A minibinder for tRNA-specific adenosine deaminase from Opitutae

The starting design, a 65-residue minibinder, rests two helices against tRNA-specific adenosine deaminase from Opitutae. Its structures are modeled, and every effect on binding is an estimate that no experiment has tested.

Target sequence: MNDKQACEALRMVNSLAAKAKNNGKHPFAAVLLAEDTETILLSACNVSTVKHAEIELVRKAAEIYDSEFLWRCTLVTNFEPCAMCTGAIYWANVGRIVYGASETELIKLTGTHKENPTLRMPCREIIKAGAKQIQVLGPYDCVQGEILELHRNFWL

Starting design: SEDEVDKAYKAFLKAMRGVQKLFEKAMEEDPSDELQEKMAELEELQDETATRMYQAYKKAKKAAQ

In silico complex, binder last:
Amino acid sequence: MNDKQACEALRMVNSLAAKAKNNGKHPFAAVLLAEDTETILLSACNVSTVKHAEIELVRKAAEIYDSEFLWRCTLVTNFEPCAMCTGAIYWANVGRIVYGASETELIKLTGTHKENPTLRMPCREIIKAGAKQIQVLGPYDCVQGEILELHRNFWL
Amino acid sequence: SEDEVDKAYKAFLKAMRGVQKLFEKAMEEDPSDELQEKMAELEELQDETATRMYQAYKKAKKAAQ
Repeated sequence: MNDKQACEALRMVNSLAAKAKNNGKHPFAAVLLAEDTETILLSACNVSTVKHAEIELVRKAAEIYDSEFLWRCTLVTNFEPCAMCTGAIYWANVGRIVYGASETELIKLTGTHKENPTLRMPCREIIKAGAKQIQVLGPYDCVQGEILELHRNFWL
Repeated sequence: SEDEVDKAYKAFLKAMRGVQKLFEKAMEEDPSDELQEKMAELEELQDETATRMYQAYKKAKKAAQ
């Protein structure tokens, strides 16, 4: 997956996050791409404090697709997955993670906001601790401004 | 044969991507609220179709072994 493909996928995910925001939800979204790195097999948005977009996506994907198939898939999400979501992605055996904006950038927007007390654990450090060679791509400057703009006044 | 089953599944994914691209282009040209609601319906239909097609693919792969 090259940078142009990643940026295009991340813009599409960000439009899903914008739709979630318009429906009164936290502006986070994720999609599962097939091995072709283009076809969207599943999409999800945040549902609740624990039911993050990535969790909802991976839970559904693991019910449908076997681990060998998911190893050839790509999870695309607008923000770096938190420790909980990275762990779920790891166990579901999704072979590639693509994110647009880092958790560090999200922390700058949320600050000490009680609805998002971030754990400050980079997803690469979590993946590195395991035996799987999961590819992690991100952040991407091509989309980071657009992603952060959705969150600008959301957290007050 | 397993190769024929794999080729059929890849053809389905290509067709599905083609439909997705057509709707993405339509949204770029006319991002109306009505089209956004139809896109939500399309997303649900695509999730169901992808699930059923993968299940059929897996069954066909086993039968071809």

The binder's first helix lies along a target loop around Glu38 and Thr39. Its second crosses target Ile64, Tyr65 and Phe69, forming salt bridges with target Lys60 and Asp66. This design is the current lead until a mutant beats it. Edited residues always belong to the binder.

The first mutant changes Tyr9 to Val, Gln20 to Phe and Tyr54 to Phe. Both tyrosines touch target Phe69, while Gln20 hydrogen-bonds to the target's Ile40 backbone and Tyr54 to its Asp66. The predicted takeaway is that binding deteriorates. The binder docks elsewhere, with Val9 against target Ile126, Phe20 against Trp91 and Phe54 against Leu119. Removing hydrogen-bonding groups may loosen its hold on the original site.

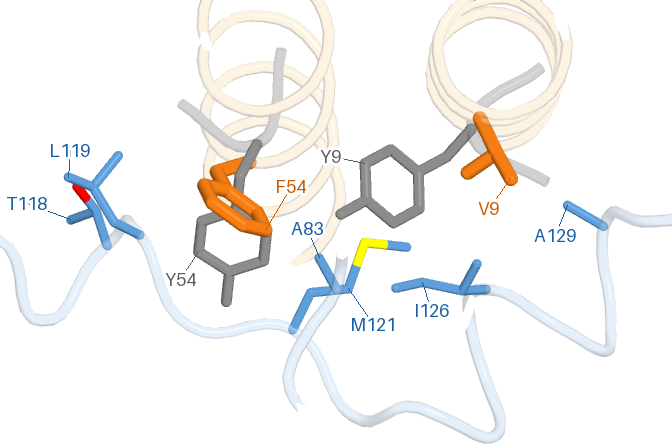
Tyr54 to Phe and Tyr9 to Val, overlaid in the new pose near target Leu119, Met121 and Ile126, with old side chains gray, new ones orange and target residues blue. Here and below, any dashes link polar atoms that lie close in one sampled model; a bond that most other predictions lack is treated as absent in the text.

Next come Ala50 to Asp and Lys58 to His. Ala50 grazes target Leu41 and Tyr65; Lys58 pairs with target Asp66. Note that these edits greatly weaken predicted affinity. No reliable pose emerges, perhaps because aspartate brings a charge into hydrophobic surroundings.

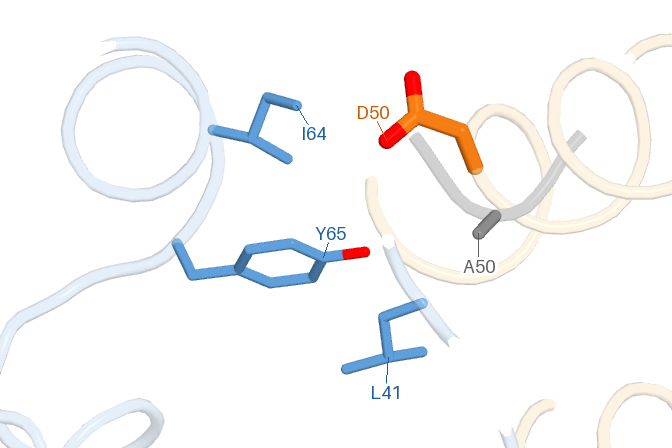
Ala50 to Asp, overlaid on the earlier pose beside target Leu41, Ile64 and Tyr65.

Another mutant combines Gln20 to Leu, Asp47 to Asn and Ala50 to Val. Besides the Gln20 and Ala50 contacts, this involves Asp47's salt bridge with target Lys60. Carrying these edits, the binder is expected to bind far worse than the current lead. Its placement is uncertain. Leucine cannot supply glutamine's hydrogen bond, nor asparagine a salt bridge, and either loss could matter.

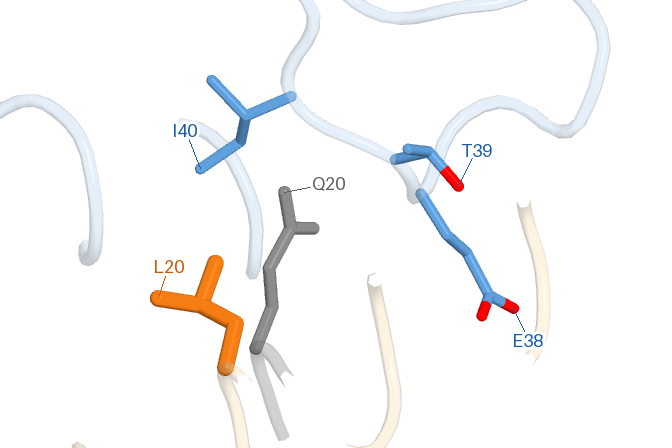
Gln20 to Leu beside target Glu38, Thr39 and Ile40.

Leu13 to Asp, Met16 to Leu and Gln20 to Phe all face the target loop, where Leu13 touches Ala34 and Thr39, Met16 touches Thr39, and Gln20 holds Ile40. By the model's reckoning, this mutant is a far weaker binder. It finds no dependable position, plausibly because a charge replaces hydrophobic packing while Gln20's hydrogen bond disappears.

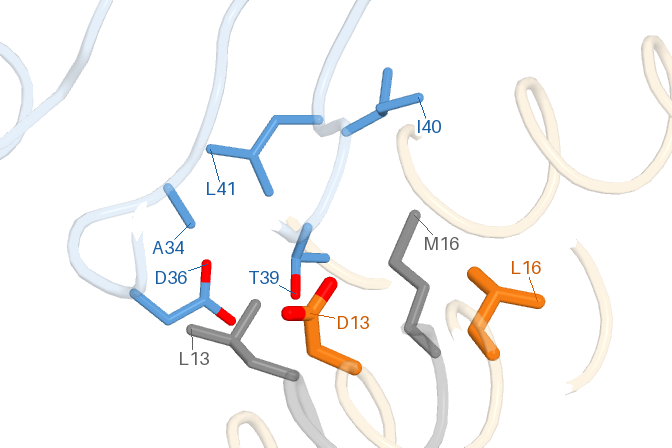
Leu13 to Asp and Met16 to Leu, overlaid on the earlier pose near target Ala34, Thr39 and Leu41.

Met27 to Leu is paired with Lys58 to Met. Met27 has no lasting contact, and Lys58 bridges to target Asp66. Predicted affinity turns out higher, and this mutant becomes the current lead. Leu27 stays clear of the target and Met58 only brushes Asp66. The salt bridge seems dispensable, but the contacts do not explain the gain.

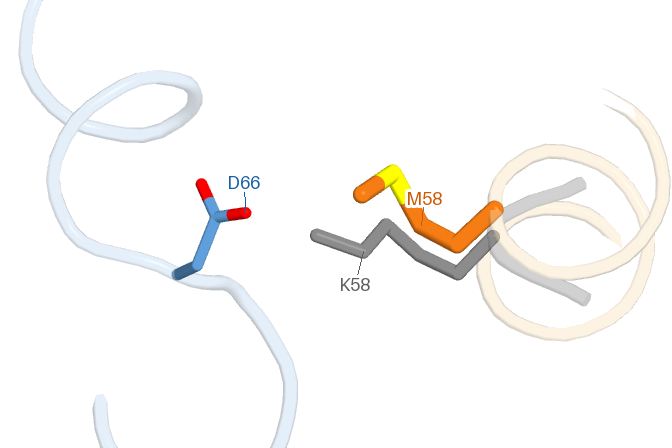
Lys58 to Met beside target Asp66.

Now take Lys21 to Arg and Phe23 to Met. Lys21 pairs with target Glu38, while Phe23 has no regular partner. The computed takeaway is that binding holds about steady, so neither edit is kept. Arg21 reaches target Glu8 as well as Glu38, Met23 stays unengaged, and binder Asp47 loses target Leu42. Exposed salt bridges often add little, since water competes for the charges.

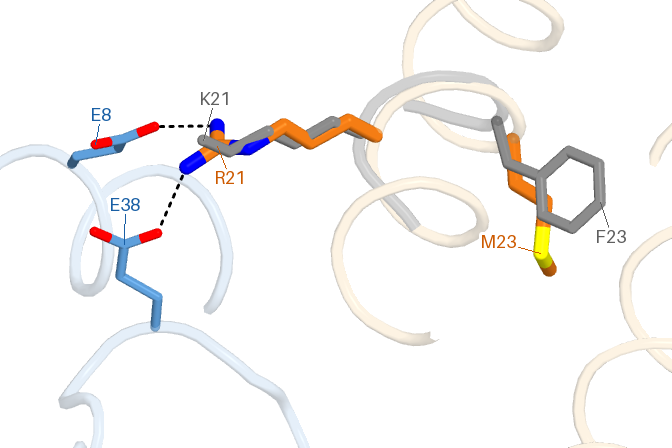
Lys21 to Arg and Phe23 to Met, with target Glu8 and Glu38.

Phe23 to Met returns alongside Asp30 to Ala and Lys59 to Arg. None of the old residues consistently touches the target. Note that this combination greatly improves predicted affinity, and all three edits enter the current lead. Met23 skims target Ser43, and the other two remain out of contact. The binder shifts, giving up some contact with target Ala34 and Thr39, while its Phe12 settles against target Leu41, Tyr65 and Phe69. Covering this hydrophobic patch probably helps, though no single edit can claim the credit.

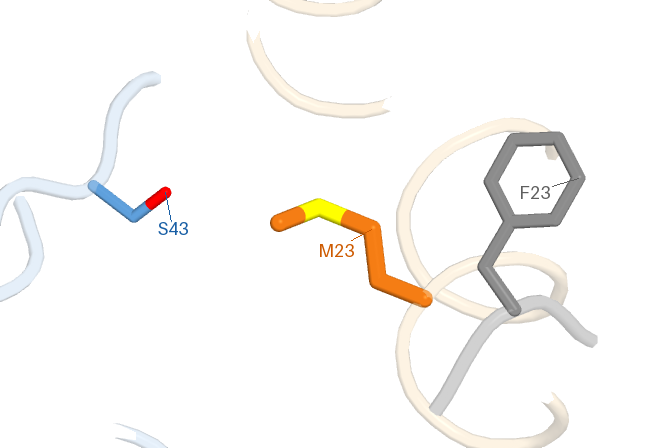
Phe23 to Met, overlaid in the new pose near target Ser43.

The following mutant changes Tyr9 to Met, Glu24 to Leu and Tyr54 to Gly. Tyr9 now only grazes the target, Glu24 touches target Met12, and Tyr54 covers target Ile64, Tyr65 and Phe69 while bonding to Asp66. With these edits, the binder is predicted to bind far worse. The pose slides and Phe12 leaves its patch. Leu24 meets target Lys19, while Met9 and Gly54 make only glancing contact. Glycine removes the ring and tends to destabilize helices, making it a likely contributor.

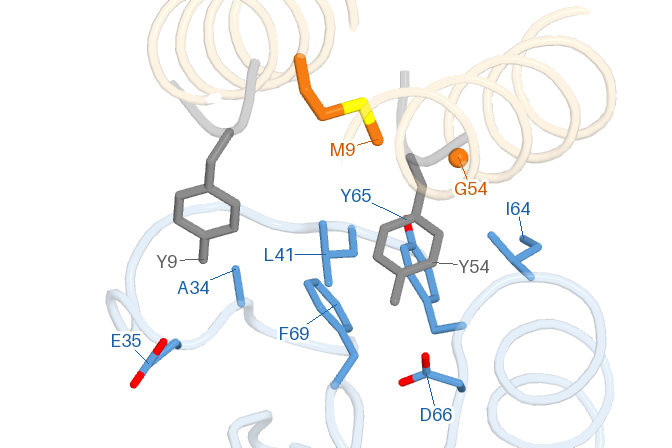
Tyr54 to Gly and Tyr9 to Met near target Leu41, Ile64, Tyr65, Asp66 and Phe69.

Phe12 to Leu comes with Glu43 to Asn. Phe12 occupies the hydrophobic patch, and Glu43 brushes target Ser43. The model rates this mutant a much weaker binder than the current lead. Neither new residue holds a contact, and binder Leu13 and Met16 regain their starting contacts with the target loop. Leucine may be too small to replace a ring among aromatic neighbors.

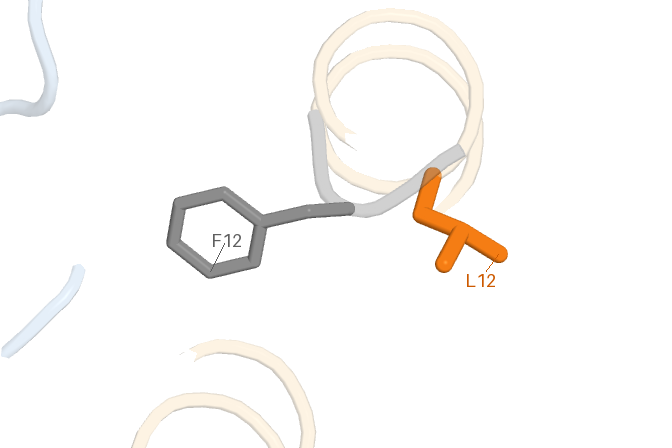
Phe12 to Leu, with the old binder overlaid on the new pose.

Next are Leu13 to Ile and Tyr57 to Phe. Leu13 rests against target Thr39, and Tyr57 lightly touches target Arg72. Computed affinity turns out about unchanged, and the current lead stays. Ile13 keeps the Thr39 contact, Phe57 loses Arg72, and binder Arg17 gains a salt bridge with target Glu38. These conservative swaps appear to be tolerated.

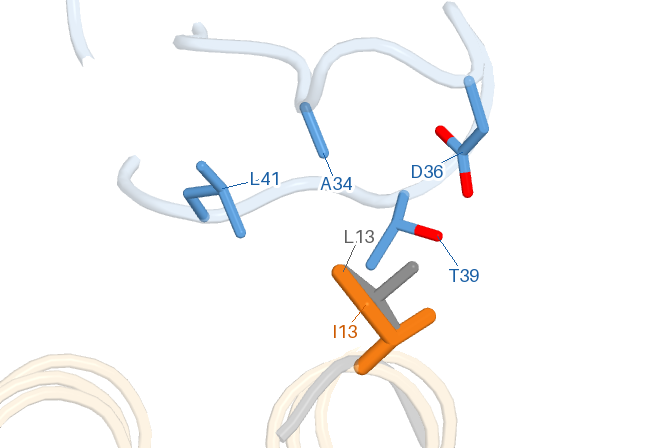
Leu13 to Ile near target Ala34, Asp36, Thr39 and Leu41.

Another pair is Leu27 to Met and Ala50 to Val. In the present pose, Leu27 lies against target Met12 and Leu16, and Ala50 against target Ile64. The takeaway from the model is that binding deteriorates sharply. Met27 meets target Ser15 instead, and Val50 adds target Tyr65, but Gln20's hydrogen bond to target Glu38 and Tyr54's to Asp66 vanish. Valine's extra bulk may wedge the surfaces apart.

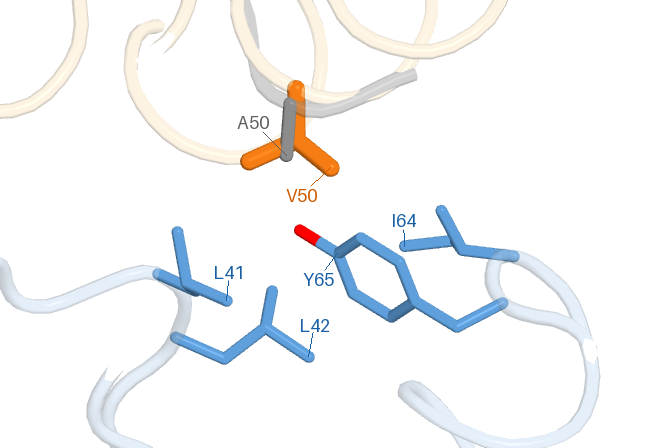
Ala50 to Val among target Leu41, Leu42, Ile64 and Tyr65.

Gln20 to Asn, Met39 to Phe and Gln46 to Leu arrive together. Gln20 bonds to the backbone of target Glu38 and Ile40, Met39 leans on target Lys19, and Gln46 bonds to target Ser43 beside Leu41 and Leu42. Note that predicted affinity weakens greatly. Asn20 touches Ile40 without hydrogen bonding, Phe39 and Leu46 disengage, and the shifted binder loses Phe12's packing. Asparagine is probably too short, and leucine lacks glutamine's amide.

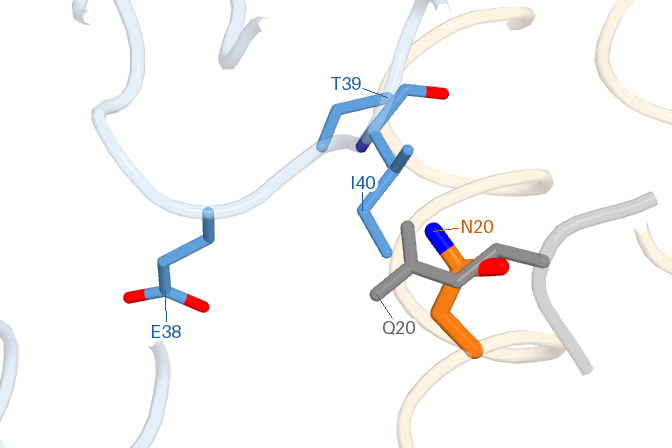
Gln20 to Asn beside target Glu38, Thr39 and Ile40.

Leu27 to Met recurs with Glu43 to Met, altering the contact with target Met12 and Leu16 and the light touch on target Ser43. Carrying this pair, the binder is expected to bind much worse. Met43 reaches target Leu16, but Met27 loses contact and Phe12 is displaced as the pose moves. In the current lead's pose, leucine may fit position 27 better than flexible methionine.

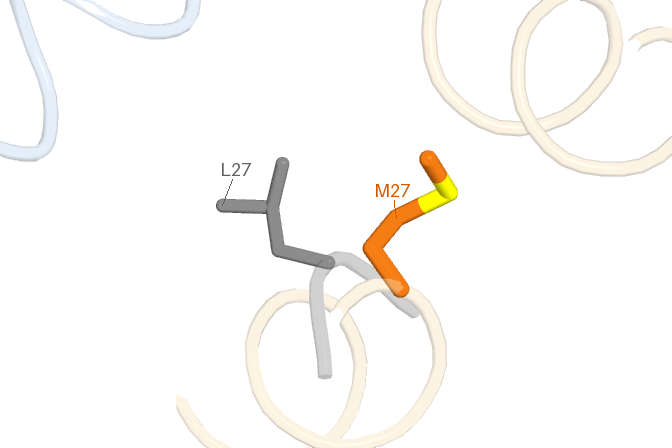
Leu27 to Met, with the old binder overlaid on the new pose.

Now consider Phe12 to Arg, Met16 to Arg and Glu24 to Gln. Phe12 and Met16 share target Leu41, while Glu24 touches target Met12. By the model's reckoning, this mutant binds far more weakly. The pose shifts, Arg12 and Gln24 lack stable partners, and Arg16 bonds to the target's Ile40 backbone. That bond seems poor compensation for placing charges at a hydrophobic patch.

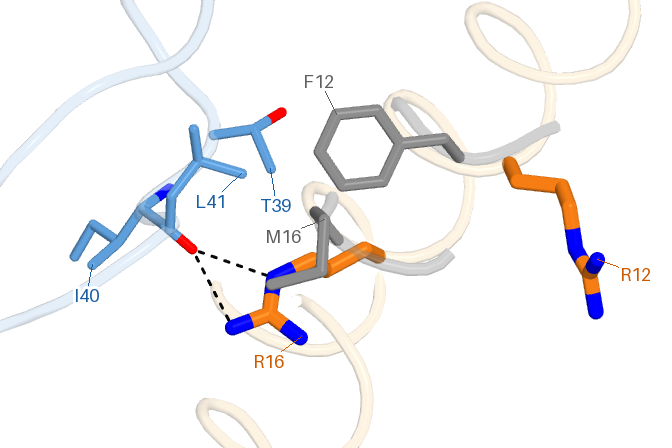
Met16 to Arg and Phe12 to Arg, overlaid in the new pose near target Thr39, Ile40 and Leu41.

Glu43 to Pro, Ala50 to Lys and Tyr54 to Trp alter the second helix, where Glu43 skims target Ser43 and the other two share target Ile64. Predicted affinity turns out far lower. No trustworthy pose forms. Proline can break the helix, while lysine and tryptophan may crowd the interface.

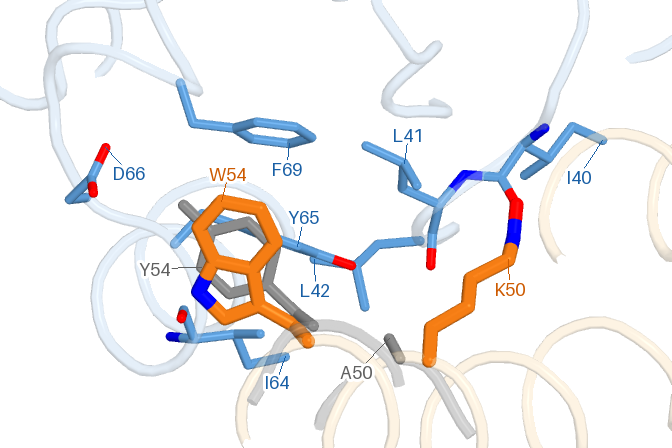
Tyr54 to Trp and Ala50 to Lys near target Leu41, Ile64, Tyr65, Asp66 and Phe69.

Glu24 to Lys and Leu27 to Ile change neighbors that both touch target Met12. The predicted takeaway is that binding deteriorates greatly. Both lose contact, and the binder shifts, lifting Phe12 off its patch. Either the charge reversal or isoleucine's different branching could unsettle this end of the interface.

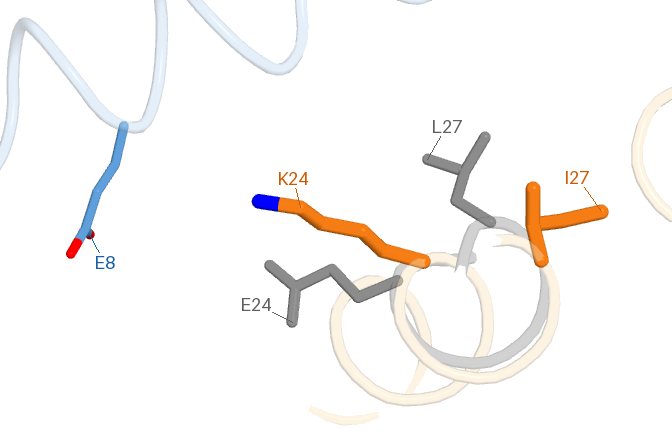
Leu27 to Ile and Glu24 to Lys, overlaid in the new pose near target Glu8.

The best design overall carries Phe23 to Met, Met27 to Leu, Asp30 to Ala, Lys58 to Met and Lys59 to Arg. It is predicted to bind far better than the start, with a confidently modeled interface.

Final design: SEDEVDKAYKAFLKAMRGVQKLMEKALEEAPSDELQEKMAELEELQDETATRMYQAYMRAKKAAQ

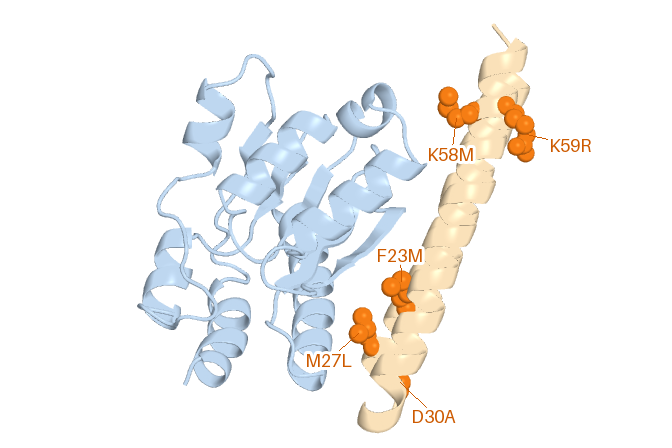
The final complex, with the target pale blue, the binder pale orange and side chains that differ from the start as orange spheres.

The predictions favor covering the target's Leu41, Ile64, Tyr65 and Phe69 with aromatic Phe12 and Tyr54, hydrophobic Met16 and small Ala50. They also favor Leu27 against target Met12 and Leu16, with Glu24 alongside, and accept leucine or isoleucine at binder position 13. The polar anchors are Gln20 to the target's Glu38 and Ile40 backbone, Gln46 to its Ser43, Asp47 to its Lys60 and Tyr54 to its Asp66.

Edits always came in groups, so these preferences are inferences. The predictions argue against charges at the hydrophobic patch, bulk at position 50, shortening Gln20, removing the glutamine amides, and glycine or proline within the second helix. Residues outside the interface also deserve attention, since editing them can reposition the whole binder.